# Shaping an antibody around a phenylalanine loop

A phenylalanine sits in a short loop between two helices of a short-chain dehydrogenase from Burkholderia sp. ABCPW 14. That loop and the largely hydrophobic helical faces beside it formed the site for an antibody Fv design.

The target, possibly one domain of the protein: MLNGKGIIVNTTTQSNEKDAPHVALPVDLRDWFAGKAMNAAMNAAMMTFKPSSIAIYASMSKVIAEVAYIVADAMLKARDQ

The starting Fv: VH: QVQLVQSGAEVKKPGSSVKVSCKASGGSISRNFISWVRQAPGQGLEWMGWILPRNGTTNYAQKFQGRVIITADESSNTAYMELNSLKSEDTAVYYCAKTDFYLLKVLLGLPDSYTVIWGQGTMVTVSS VL: DIVLTQTPLSLPVSLGDQASISCRSSQSLLARNGQTRLHWYLQKPGQSPKLLIYKASNRASGVPDRFSGSGSGTDFTLKISRVEAEDLGVYFCSQDIDFPRITFGAGTKLELK

Predicted structure:
Amino acid sequence: MLNGKGIIVNTTTQSNEKDAPHVALPVDLRDWFAGKAMNAAMNAAMMTFKPSSIAIYASMSKVIAEVAYIVADAMLKARDQ
Amino acid sequence: QVQLVQSGAEVKKPGSSVKVSCKASGGSISRNFISWVRQAPGQGLEWMGWILPRNGTTNYAQKFQGRVIITADESSNTAYMELNSLKSEDTAVYYCAKTDFYLLKVLLGLPDSYTVIWGQGTMVTVSS
Amino acid sequence: DIVLTQTPLSLPVSLGDQASISCRSSQSLLARNGQTRLHWYLQKPGQSPKLLIYKASNRASGVPDRFSGSGSGTDFTLKISRVEAEDLGVYFCSQDIDFPRITFGAGTKLELK
């Protein structure tokens, strides 16, 4: 509903389309927390390590993704207690 | 203090498999990498791979890819290394080592320290 | 892959000597955060390796101050100011800047003349 000077413009591109709504599904909270943790973990990893090849970078990235979900699970547990 | 106690020495025939255990006491293995490193008689240290026991994520050295299986059981606080298709050049002392899960420590704001605890080693002899 | 080259492979000494062990890396071990990810281990005869120096220059807990580590991005030195009998064994350098890959140097055996 805001358009420039405080008026929001509705995203009217949908009004011309035959598409089934590709509704952005609500982000799973675990995946959202993992996404935030992934940014922090990747930044920390790139400051700490220097993968010497694409294959090693891929292996490192897999570990970082696992770390991100460990943190996300801890955040979910803390939220619900 | 955390201690790692490995299973006893083994004598194996070529073509067989070995599974070495590494049990931790005085602390959980869940928040650490457990690495496996071997040392052939009179030779240096050779990294084989590691596991993050929390979720079973593994990484293997290219030399051992396809022959090594590293697993962990959180309930028994034990990691395992299985080496298949044994050859005489696999005769070595096999060590487990517990290292800090550095990235998780950084993300949690914990001190950037570095610690390594080694098991006592397990001699595996492959003889024809 | 990162290769660590140690020299000498054998270092005969007398007790009380200063000893110097070199480790050279095929690639820089200096991280963007200013840490140098080179580590030193001592393996005494019949024992498992034990961490001696981490991140090039930091002594692990319980390591005497006669041990010191130094170095730049590819060239590293472990020094022992006065060798004692309990210092005999094999010294390994190791790197983990190539995480999740880890490599070791071939080792330097510190032994009596």
């Amino acid at each position: 509903m805001l358009n420039g000077k405080g008026i929001i413009v509705n995203t009217t591109t949908q009004s011309n389309e035959k598409d089934a709504p590709h509704v952005a599904l609500p982000v799973d909270l675990r995946d959202w927390f993992a996404g935030k943790a992934m940014n922090a973990a990747m930044n920390a990893a790139m400051m700490t390590f220097k993968p010497s090849s694409i294959a090693i970078y891929a292996s490192m990235s897999k570990v970082i993704a696992e770390v991100a979900y460990i943190v996300a699970d801890a955040m979910l547990k803390a939220r619900d207690q | 203090q955390v201690q790692l106690v490995q299973s006893g020495a083994e004598v194996k025939k070529p073509g067989s498999s070995v599974k070495v255990s590494c049990k931790a006491s005085g602390g959980s293995i869940s928040r650490n990498f457990i690495s496996w490193v071997r040392q052939a008689p009179g030779q240096g240290l050779e990294w084989m791979g590691w596991i993050l026991p929390r979720n079973g994520t593994t990484n293997y050295a290219q030399k051992f890819q396809g022959r090594v299986i590293i697993t962990a059981d959180e309930s028994s606080n034990t990691a395992y290394m299985e080496l298949n298709s044994l050859k005489s050049e696999d005769t070595a002392v096999y060590y487990c080592a517990k290292t800090d899960f550095y990235l998780l420590k950084v993300l949690l704001g914990l001190p950037d320290s570095y610690t390594v605890i080694w098991g006592q080693g397990t001699m595996v002899t492959v003889s024809s | 892959d990162i290769v660590l080259t140690q020299t000498p492979l054998s270092l005969p000494v007398s007790l009380g000597d200063q000893a110097s062990i070199s480790c050279r890396s095929s690639q820089s071990l200096l991280a963007r955060n200013g840490q140098t990810r080179l580590h030193w281990y001592l393996q005494k005869p019949g024992q498992s390796p034990k961490l001696l120096i981490y991140k090039a220059s930091n002594r692990a807990s319980g390591v005497p101050d006669r041990f010191s580590g130094s170095g730049s991005g590819t060239d590293f030195t472990l020094k022992i100011s006065r060798v004692e009998a309990e210092d005999l064994g094999v010294y390994f350098c190791s790197q983990d800047i190539d995480f999740p890959r880890i490599t070791f140097g071939a080792g330097t055996k510190l032994e009596l003349k």

Nothing was measured in a lab: every structure and outcome here was computed. H: and L: mark the antibody's heavy and light chains, and unprefixed residues belong to the target. Numbering runs sequentially along each chain, not by an antibody scheme.

## The heavy chain on the helices

The first mutant put leucine in place of H:Val106, which lay against Ala44, and isoleucine in place of H:Leu107, which covered Ala40 and Ala41. Its affinity was estimated to be close to that of the starting design, which remained the lead. H:Leu106 reached Thr48, while H:Ile107 met Ala41 and Val67. This part of CDR-H3 seemed to tolerate modest reshuffling of aliphatic side chains.

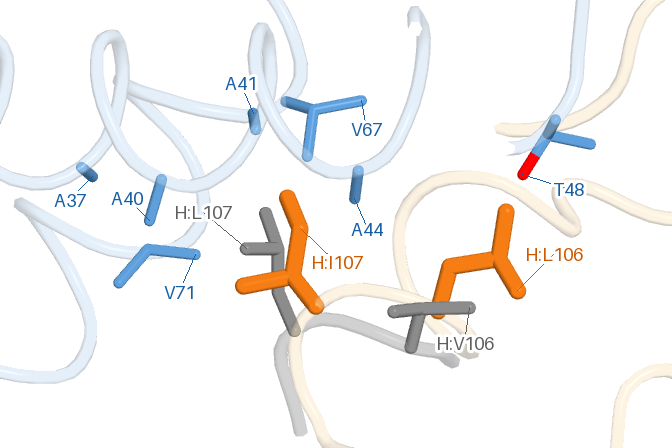
H:Leu107Ile and H:Val106Leu near Ala41, Ala44, Thr48 and Val67, with old side chains gray, new ones orange and target residues blue. Only one of the repeated predictions is pictured each time, with dashes for its possible hydrogen bonds; the text counts only contacts that most of the models share.

Next came tyrosine in place of H:Phe33, a neighbor of Val63, and threonine in place of H:Leu103, which touched Ala44, Ala45 and Phe49. Predicted affinity came out even with the current lead. The pose shifted: H:Thr103 had no steady partner, H:Tyr33 hydrogen-bonded to Ser59, and H:Arg31 formed a salt bridge with Glu66. The polar gains may have offset the lost packing.

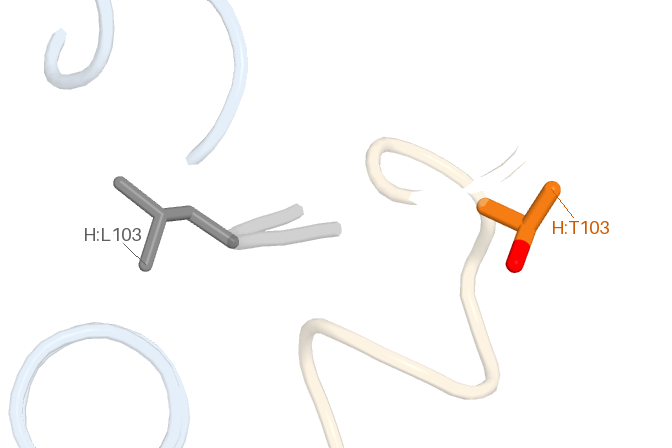
H:Leu103Thr, with the old binder laid onto the new pose and no target residue near enough to draw.

## The edges of the Phe49 loop

In CDR-L1, tyrosine went in place of L:Ala31, which touched Thr48, and serine in place of L:Asn33, which hydrogen-bonded to Thr48 and the Met47 backbone. The model suggested looser binding. L:Tyr31 bonded to the backbones of Met46, Phe49 and Lys50, but L:Ser33 merely rested on Met47, and the pose moved. The tyrosine's new bonds apparently did not make up for the disturbed arrangement.

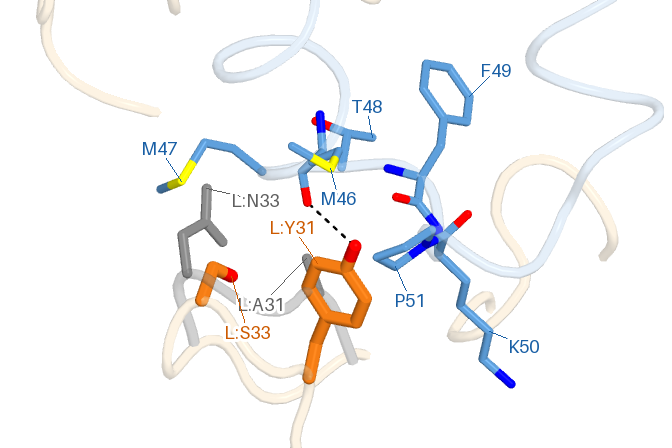
L:Ala31Tyr and L:Asn33Ser beside the target stretch from Met46 to Pro51.

Another mutant carried tryptophan in place of H:Phe101, which leaned on Val67, and tyrosine in place of L:Asn33, the partner of Met47 and Thr48. The pair was predicted to loosen binding sharply. No reliable pose emerged, so crowding by either larger ring is only a guess.

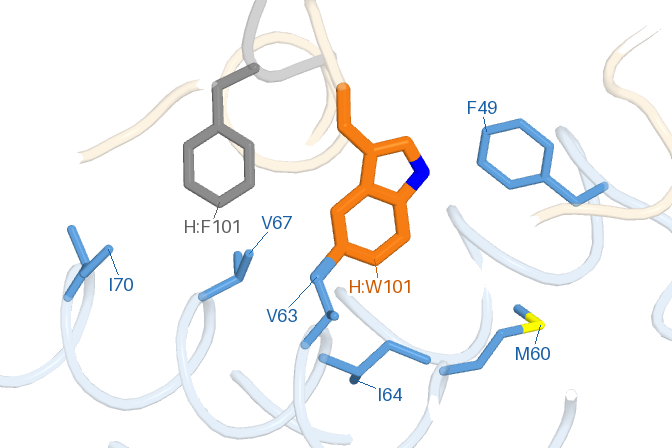
H:Phe101Trp among Phe49, Met60, Val63, Ile64, Val67 and Ile70.

Proline in place of L:Asn33, at that same Met47 contact, came with valine in place of L:Ile97, which packed against Phe49 and Lys50 and shared a backbone hydrogen bond with Lys50. The expected effect on affinity was detrimental. Again the model could not place the binder with confidence. Proline lacks a backbone NH and valine has a shorter reach, so either could have weakened the hold on the loop.

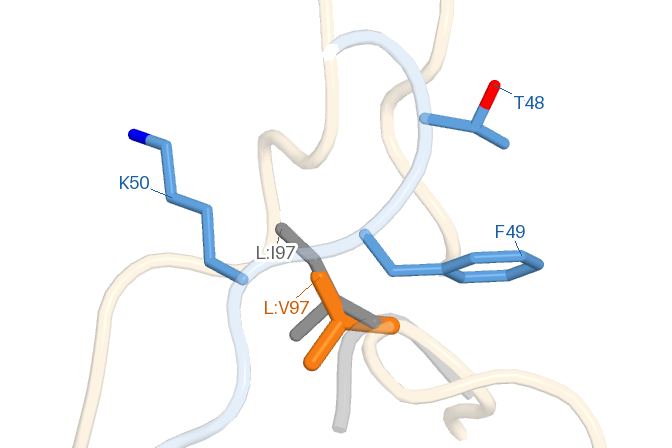
L:Ile97Val near Thr48, Phe49 and Lys50, with the mutant laid onto the earlier pose.

Then came valine in place of H:Tyr102, which touched Thr48 and Phe49, and isoleucine in place of L:Arg32, which bonded to the backbones of Met46 and Met47. Estimated affinity stayed near that of the current lead. H:Val102 still met Phe49, and L:Ile32 lost the Met46 bond but kept its backbone pairing with Met47. The main chain at L:32 probably mattered more than the arginine side chain.

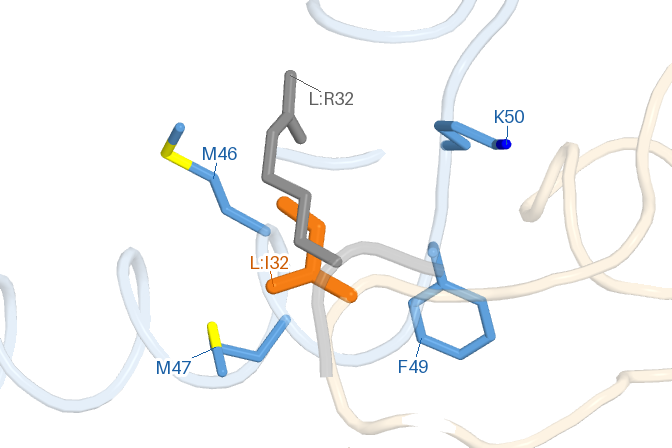
L:Arg32Ile beside Met46, Met47, Phe49 and Lys50.

## Along the helix from Ile56 to Val71

One mutant combined methionine in place of H:Asn55, which hydrogen-bonded to Glu66, asparagine in place of H:Phe101, next to Val67, and leucine in place of L:Arg101, next to Ile56. Its predicted affinity came out ahead, and it became the current lead, with all three swaps carried forward.

H:Met55 lay across Glu66 and Tyr69 and bonded to Glu66 through its backbone. L:Leu101 gave Ile56 a fully hydrophobic partner. H:Asn101 only grazed Val67, which H:Leu103 picked up while leaving Phe49. H:Thr57 and H:Asn59 also gained hydrogen bonds to Glu66 and Ser59, respectively. A better fit along the helix is plausible, though no single swap can take the credit.

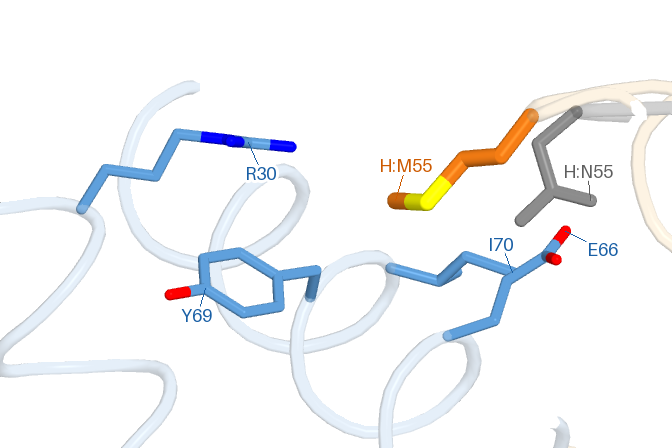
H:Asn55Met near Arg30, Glu66, Tyr69 and Ile70.

Valine in place of H:Asn59, Ser59's new partner, was paired with isoleucine in place of H:Leu107, which now spanned Ala40, Ala41 and Val71. The binder was expected to hold as before. H:Val59 packed against Ser59 without a hydrogen bond, and H:Ile107 kept the alanines but lost Val71. Neither lost contact looked essential.

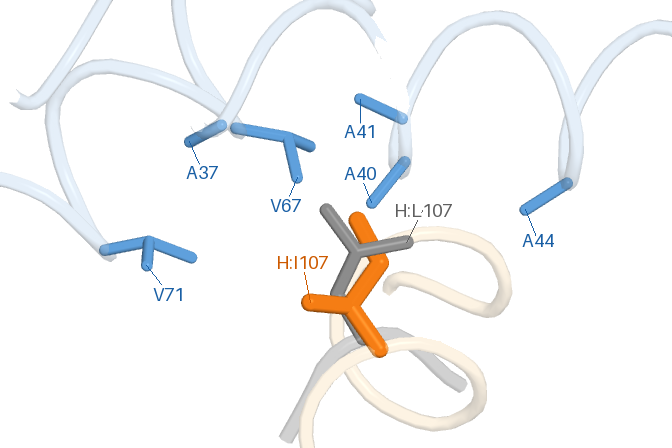
H:Leu107Ile near Ala40, Ala41, Val67 and Val71.

The next swaps were leucine in place of H:Phe33, on Val63, and glycine in place of H:Leu108, which just brushed Val71. They preserved predicted binding. Neither new residue held a steady contact, but H:Arg54 reached Ile70, H:Leu103 returned to Phe49, and L:Asn33 regained its bond to Thr48. Small adjustments elsewhere may have absorbed the loss.

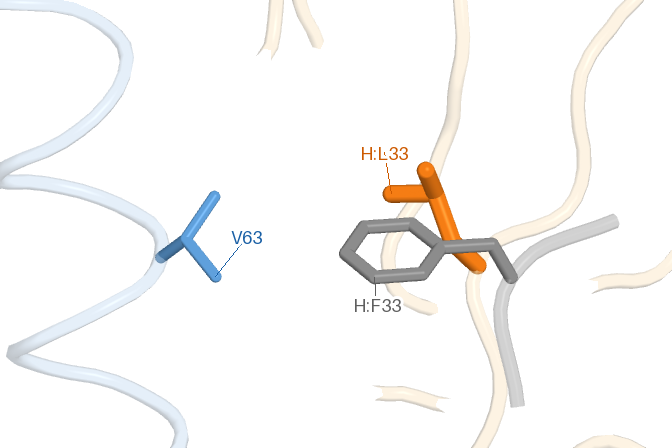
H:Phe33Leu beside Val63.

Histidine in place of H:Trp50, another Val63 contact, came with asparagine in place of H:Leu103, then touching Ala44, Ala45, Ile64 and Val67. No real effect on affinity was expected. Both replacements lost steady contact with the target, and H:Leu107 left Ala40 and Val71. The contacts do not explain why so much packing could go so cheaply.

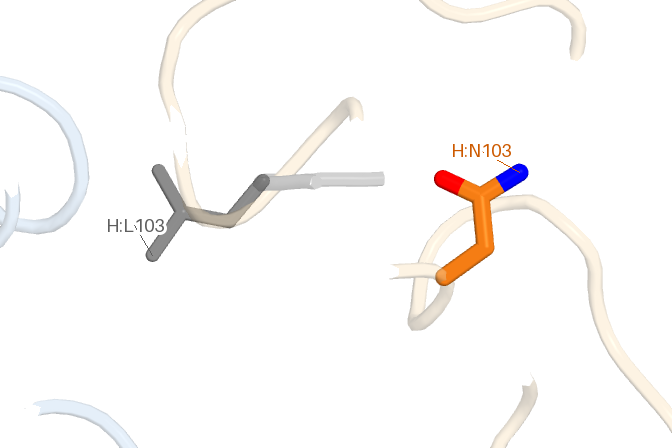
H:Leu103Asn, with the old binder laid onto the new pose and no target residue near enough to draw.

## Met47, Ser52 and the hydrophobic faces

Histidine went in place of L:Ser28, at the fringe of Lys50, and tryptophan in place of L:Asn33, on Met47. Affinity was estimated to be lower than that of the current lead. L:His28 had no steady partner. L:Trp33 kept the backbone bond to Met47 and reached Ala44, while L:Arg32 lost touch with Lys50. The ring may have unsettled CDR-L1 despite its added packing.

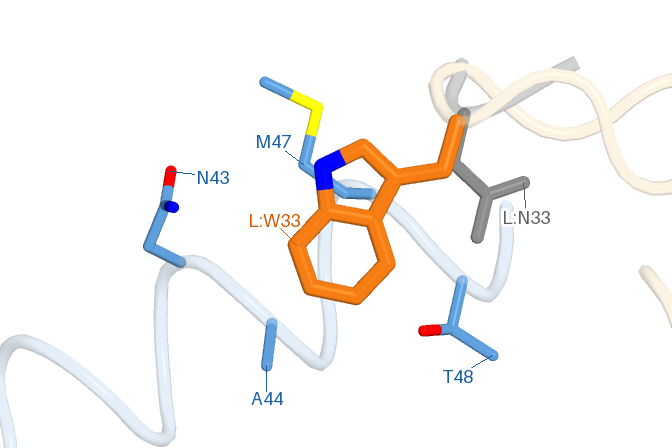
L:Asn33Trp near Asn43, Ala44, Met47 and Thr48.

A further mutant had isoleucine in place of H:Leu108, at the edge of Val71, serine in place of L:Asn33, on Met47, and asparagine in place of L:Asp98, which hydrogen-bonded to Ser52 and packed against it and Ile56. Its predicted affinity came out behind. H:Ile108 still only skimmed Val71, and L:Ser33 bonded to the Met47 backbone. L:Asn98 kept the Ser52 bonds but lost the packing, and H:Met55 lost its bond to Glu66. A neutral amide may accept hydrogen bonds less strongly than aspartate, but that swap was not isolated.

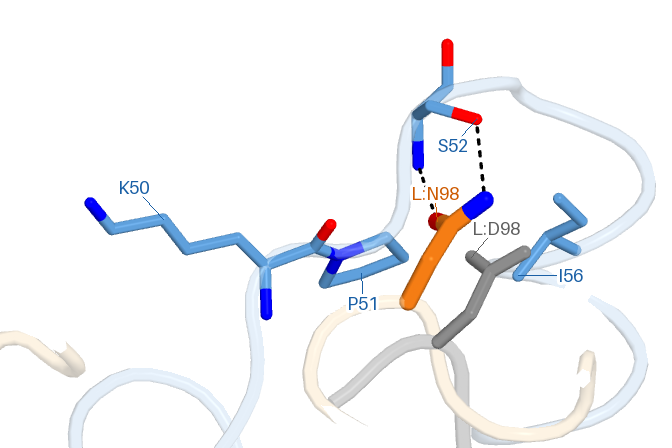
L:Asp98Asn beside Lys50, Pro51, Ser52 and Ile56.

Phenylalanine in place of H:Leu107, on Ala40, Ala41 and Val71, was tried with histidine in place of L:Phe99, on Phe49, Met60 and Val63, and tyrosine in place of L:Leu101, on Ile56. Modelled binding was looser. Each position kept its partners and H:Phe107 added Val67, so the contacts offer no explanation. Polar histidine might suit that greasy patch poorly, or the larger rings might fit awkwardly.

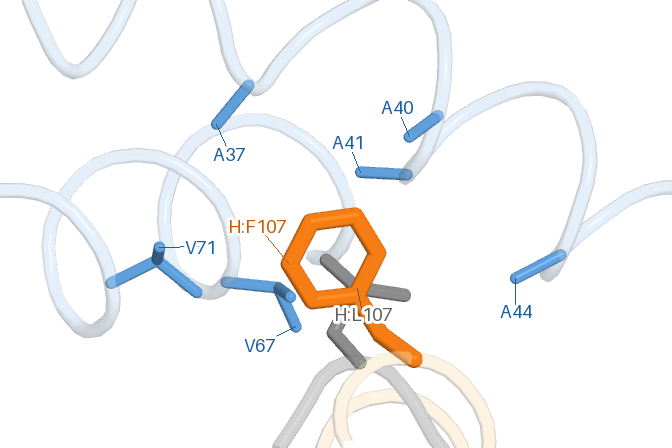
H:Leu107Phe near Ala40, Ala41, Val67 and Val71.

## Glu66 and the CDR-H3 loop

Lysine in place of H:Leu52, which lay against Val63 and Glu66, came with glutamate in place of L:Pro100, which touched Ser59 and Met60. The swaps were predicted to tighten binding, and both were carried forward in a new lead.

H:Lys52 kept Val63 and formed a salt bridge with Glu66, while L:Glu100 packed against Phe49. H:Met55 and H:Thr57 gave up their hydrogen bonds to Glu66. Lysine plausibly suits this spot because its hydrocarbon stem can cover the valine while its charged tip meets the acid, though the glutamate may have contributed too.

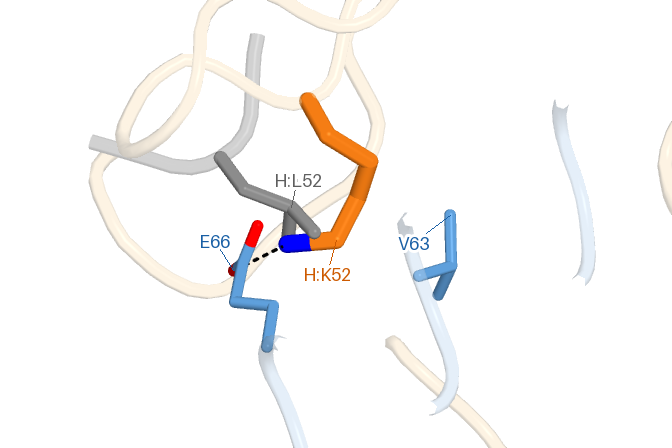
H:Leu52Lys beside Val63 and Glu66.

Leucine in place of H:Val106, now only grazing Ala44, returned alongside arginine in place of H:Tyr114, which had no steady target contact. The expected effect was beneficial, and this mutant became the current lead. H:Leu106 still only grazed Ala44 and H:Arg114 found no steady partner, but H:Leu108 settled onto Val71. An indirect effect on CDR-H3's shape is possible. The same leucine had been part of a neutral pair earlier, so the cause is unclear.

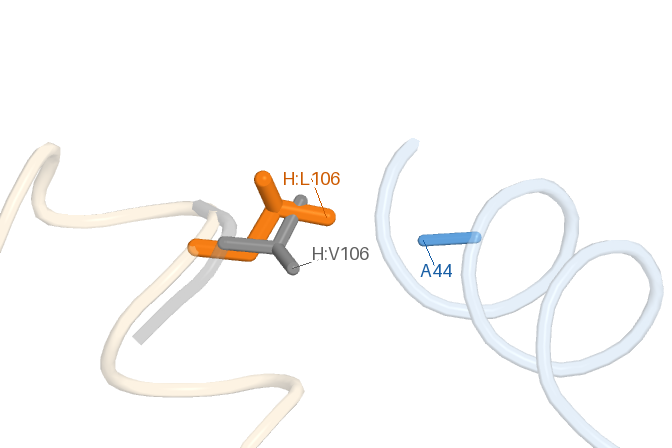
H:Val106Leu beside Ala44.

Next came lysine in place of H:Asn101, which lightly touched Val63 and Val67, and phenylalanine in place of H:Leu103, on Ala44, Ala45 and Phe49. Affinity was estimated to be far lower than that of the current lead. H:Lys101 brushed Phe49, while H:Phe103 left the alanines for Val63, Ile64 and Val67, keeping Phe49. Contacts with Thr48, Ser59 and Ile70 were lost elsewhere. Since smaller residues at H:103 had been tolerated, excess bulk or a charge in hydrophobic surroundings may have been responsible.

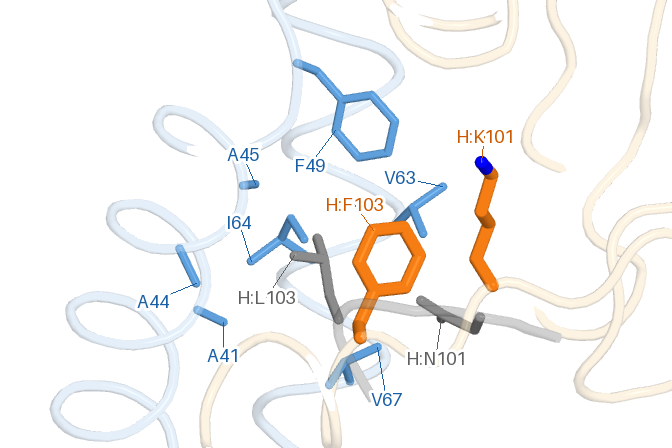
H:Leu103Phe and H:Asn101Lys near Ala44, Ala45, Phe49, Val63, Ile64 and Val67.

## The light chain from Met47 to Ser52

Serine in place of L:Asn33, bonded to Met47 and Thr48, was combined with leucine in place of L:Asp98, bonded to Ser52. Predicted affinity fell behind. L:Ser33 held Met47 but not Thr48, and L:Leu98 touched Lys50 instead of Ser52. Leucine's side chain cannot hydrogen-bond, so lost polar anchoring is a reasonable reading, though the shares of the two swaps are unknown.

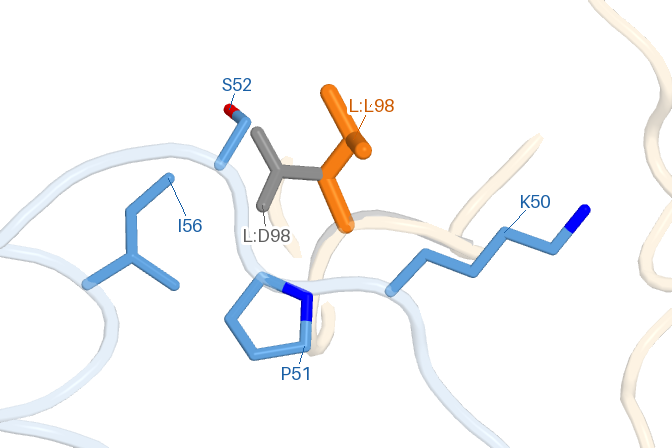
L:Asp98Leu beside Lys50, Pro51, Ser52 and Ile56.

Tyrosine in place of L:Arg37, which lay along Thr48 and Phe49, came with valine in place of L:Ile97, on Phe49 and Lys50. The model pointed to much looser binding and gave no trustworthy pose. Both swaps altered neighbors of Phe49, so the fit around that ring may have been disrupted.

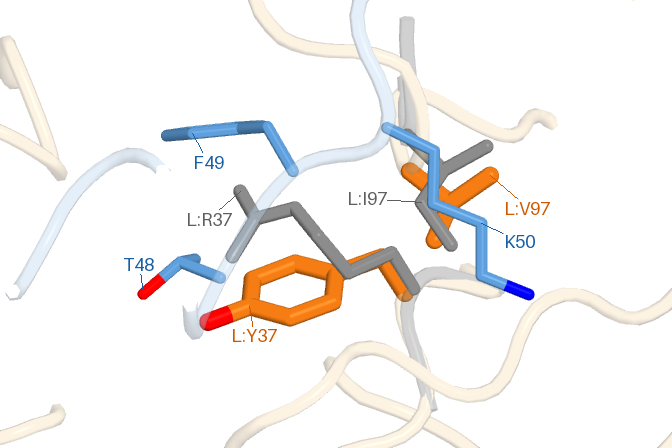
L:Arg37Tyr and L:Ile97Val near Thr48, Phe49 and Lys50, with the mutant laid onto the earlier pose.

## What this target wants

The best design overall carried H:Lys52, H:Met55, H:Asn101, H:Leu106, H:Arg114, L:Glu100 and L:Leu101. It was predicted to bind far better than the start, with a confidently modelled interface.

Its sequence: VH: QVQLVQSGAEVKKPGSSVKVSCKASGGSISRNFISWVRQAPGQGLEWMGWIKPRMGTTNYAQKFQGRVIITADESSNTAYMELNSLKSEDTAVYYCAKTDNYLLKLLLGLPDSRTVIWGQGTMVTVSS VL: DIVLTQTPLSLPVSLGDQASISCRSSQSLLARNGQTRLHWYLQKPGQSPKLLIYKASNRASGVPDRFSGSGSGTDFTLKISRVEAEDLGVYFCSQDIDFELITFGAGTKLELK

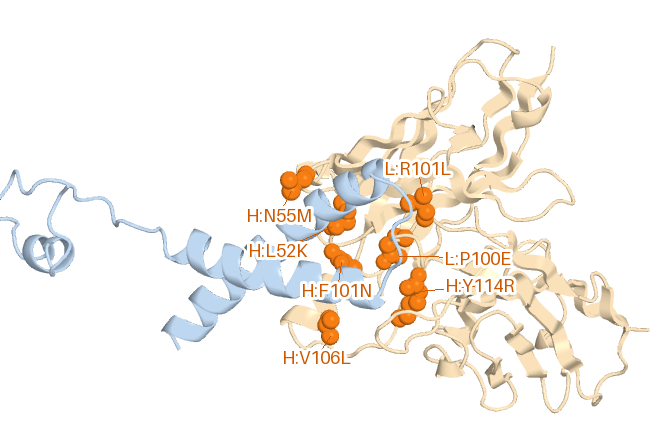
The final complex, with the target pale blue, the binder pale orange and side chains that differ from the start as orange spheres.

The predictions favor keeping the light chain's hold on the stretch from Met47 to Ser52. That means asparagine at L:33 for Met47 and Thr48, aspartate at L:98 for Ser52, and L:Arg37, L:Ile97 and L:Phe99 around Phe49. Every mutant that changed one of these fared worse, although each also carried other swaps.

Along the helices, they favor a long, positively charged side chain at H:52 for Val63 and Glu66, methionine at H:55, and aliphatic residues at L:101 for Ile56 and at H:107 for Ala40 and Ala41. A modest, neutral side chain suited H:101, while H:33, H:50 and L:32 looked forgiving. The predictions discourage larger rings at H:101, H:103, H:107 and L:33, and lysine at H:101: these appeared only in mutants expected to bind more weakly, even when they made new contacts.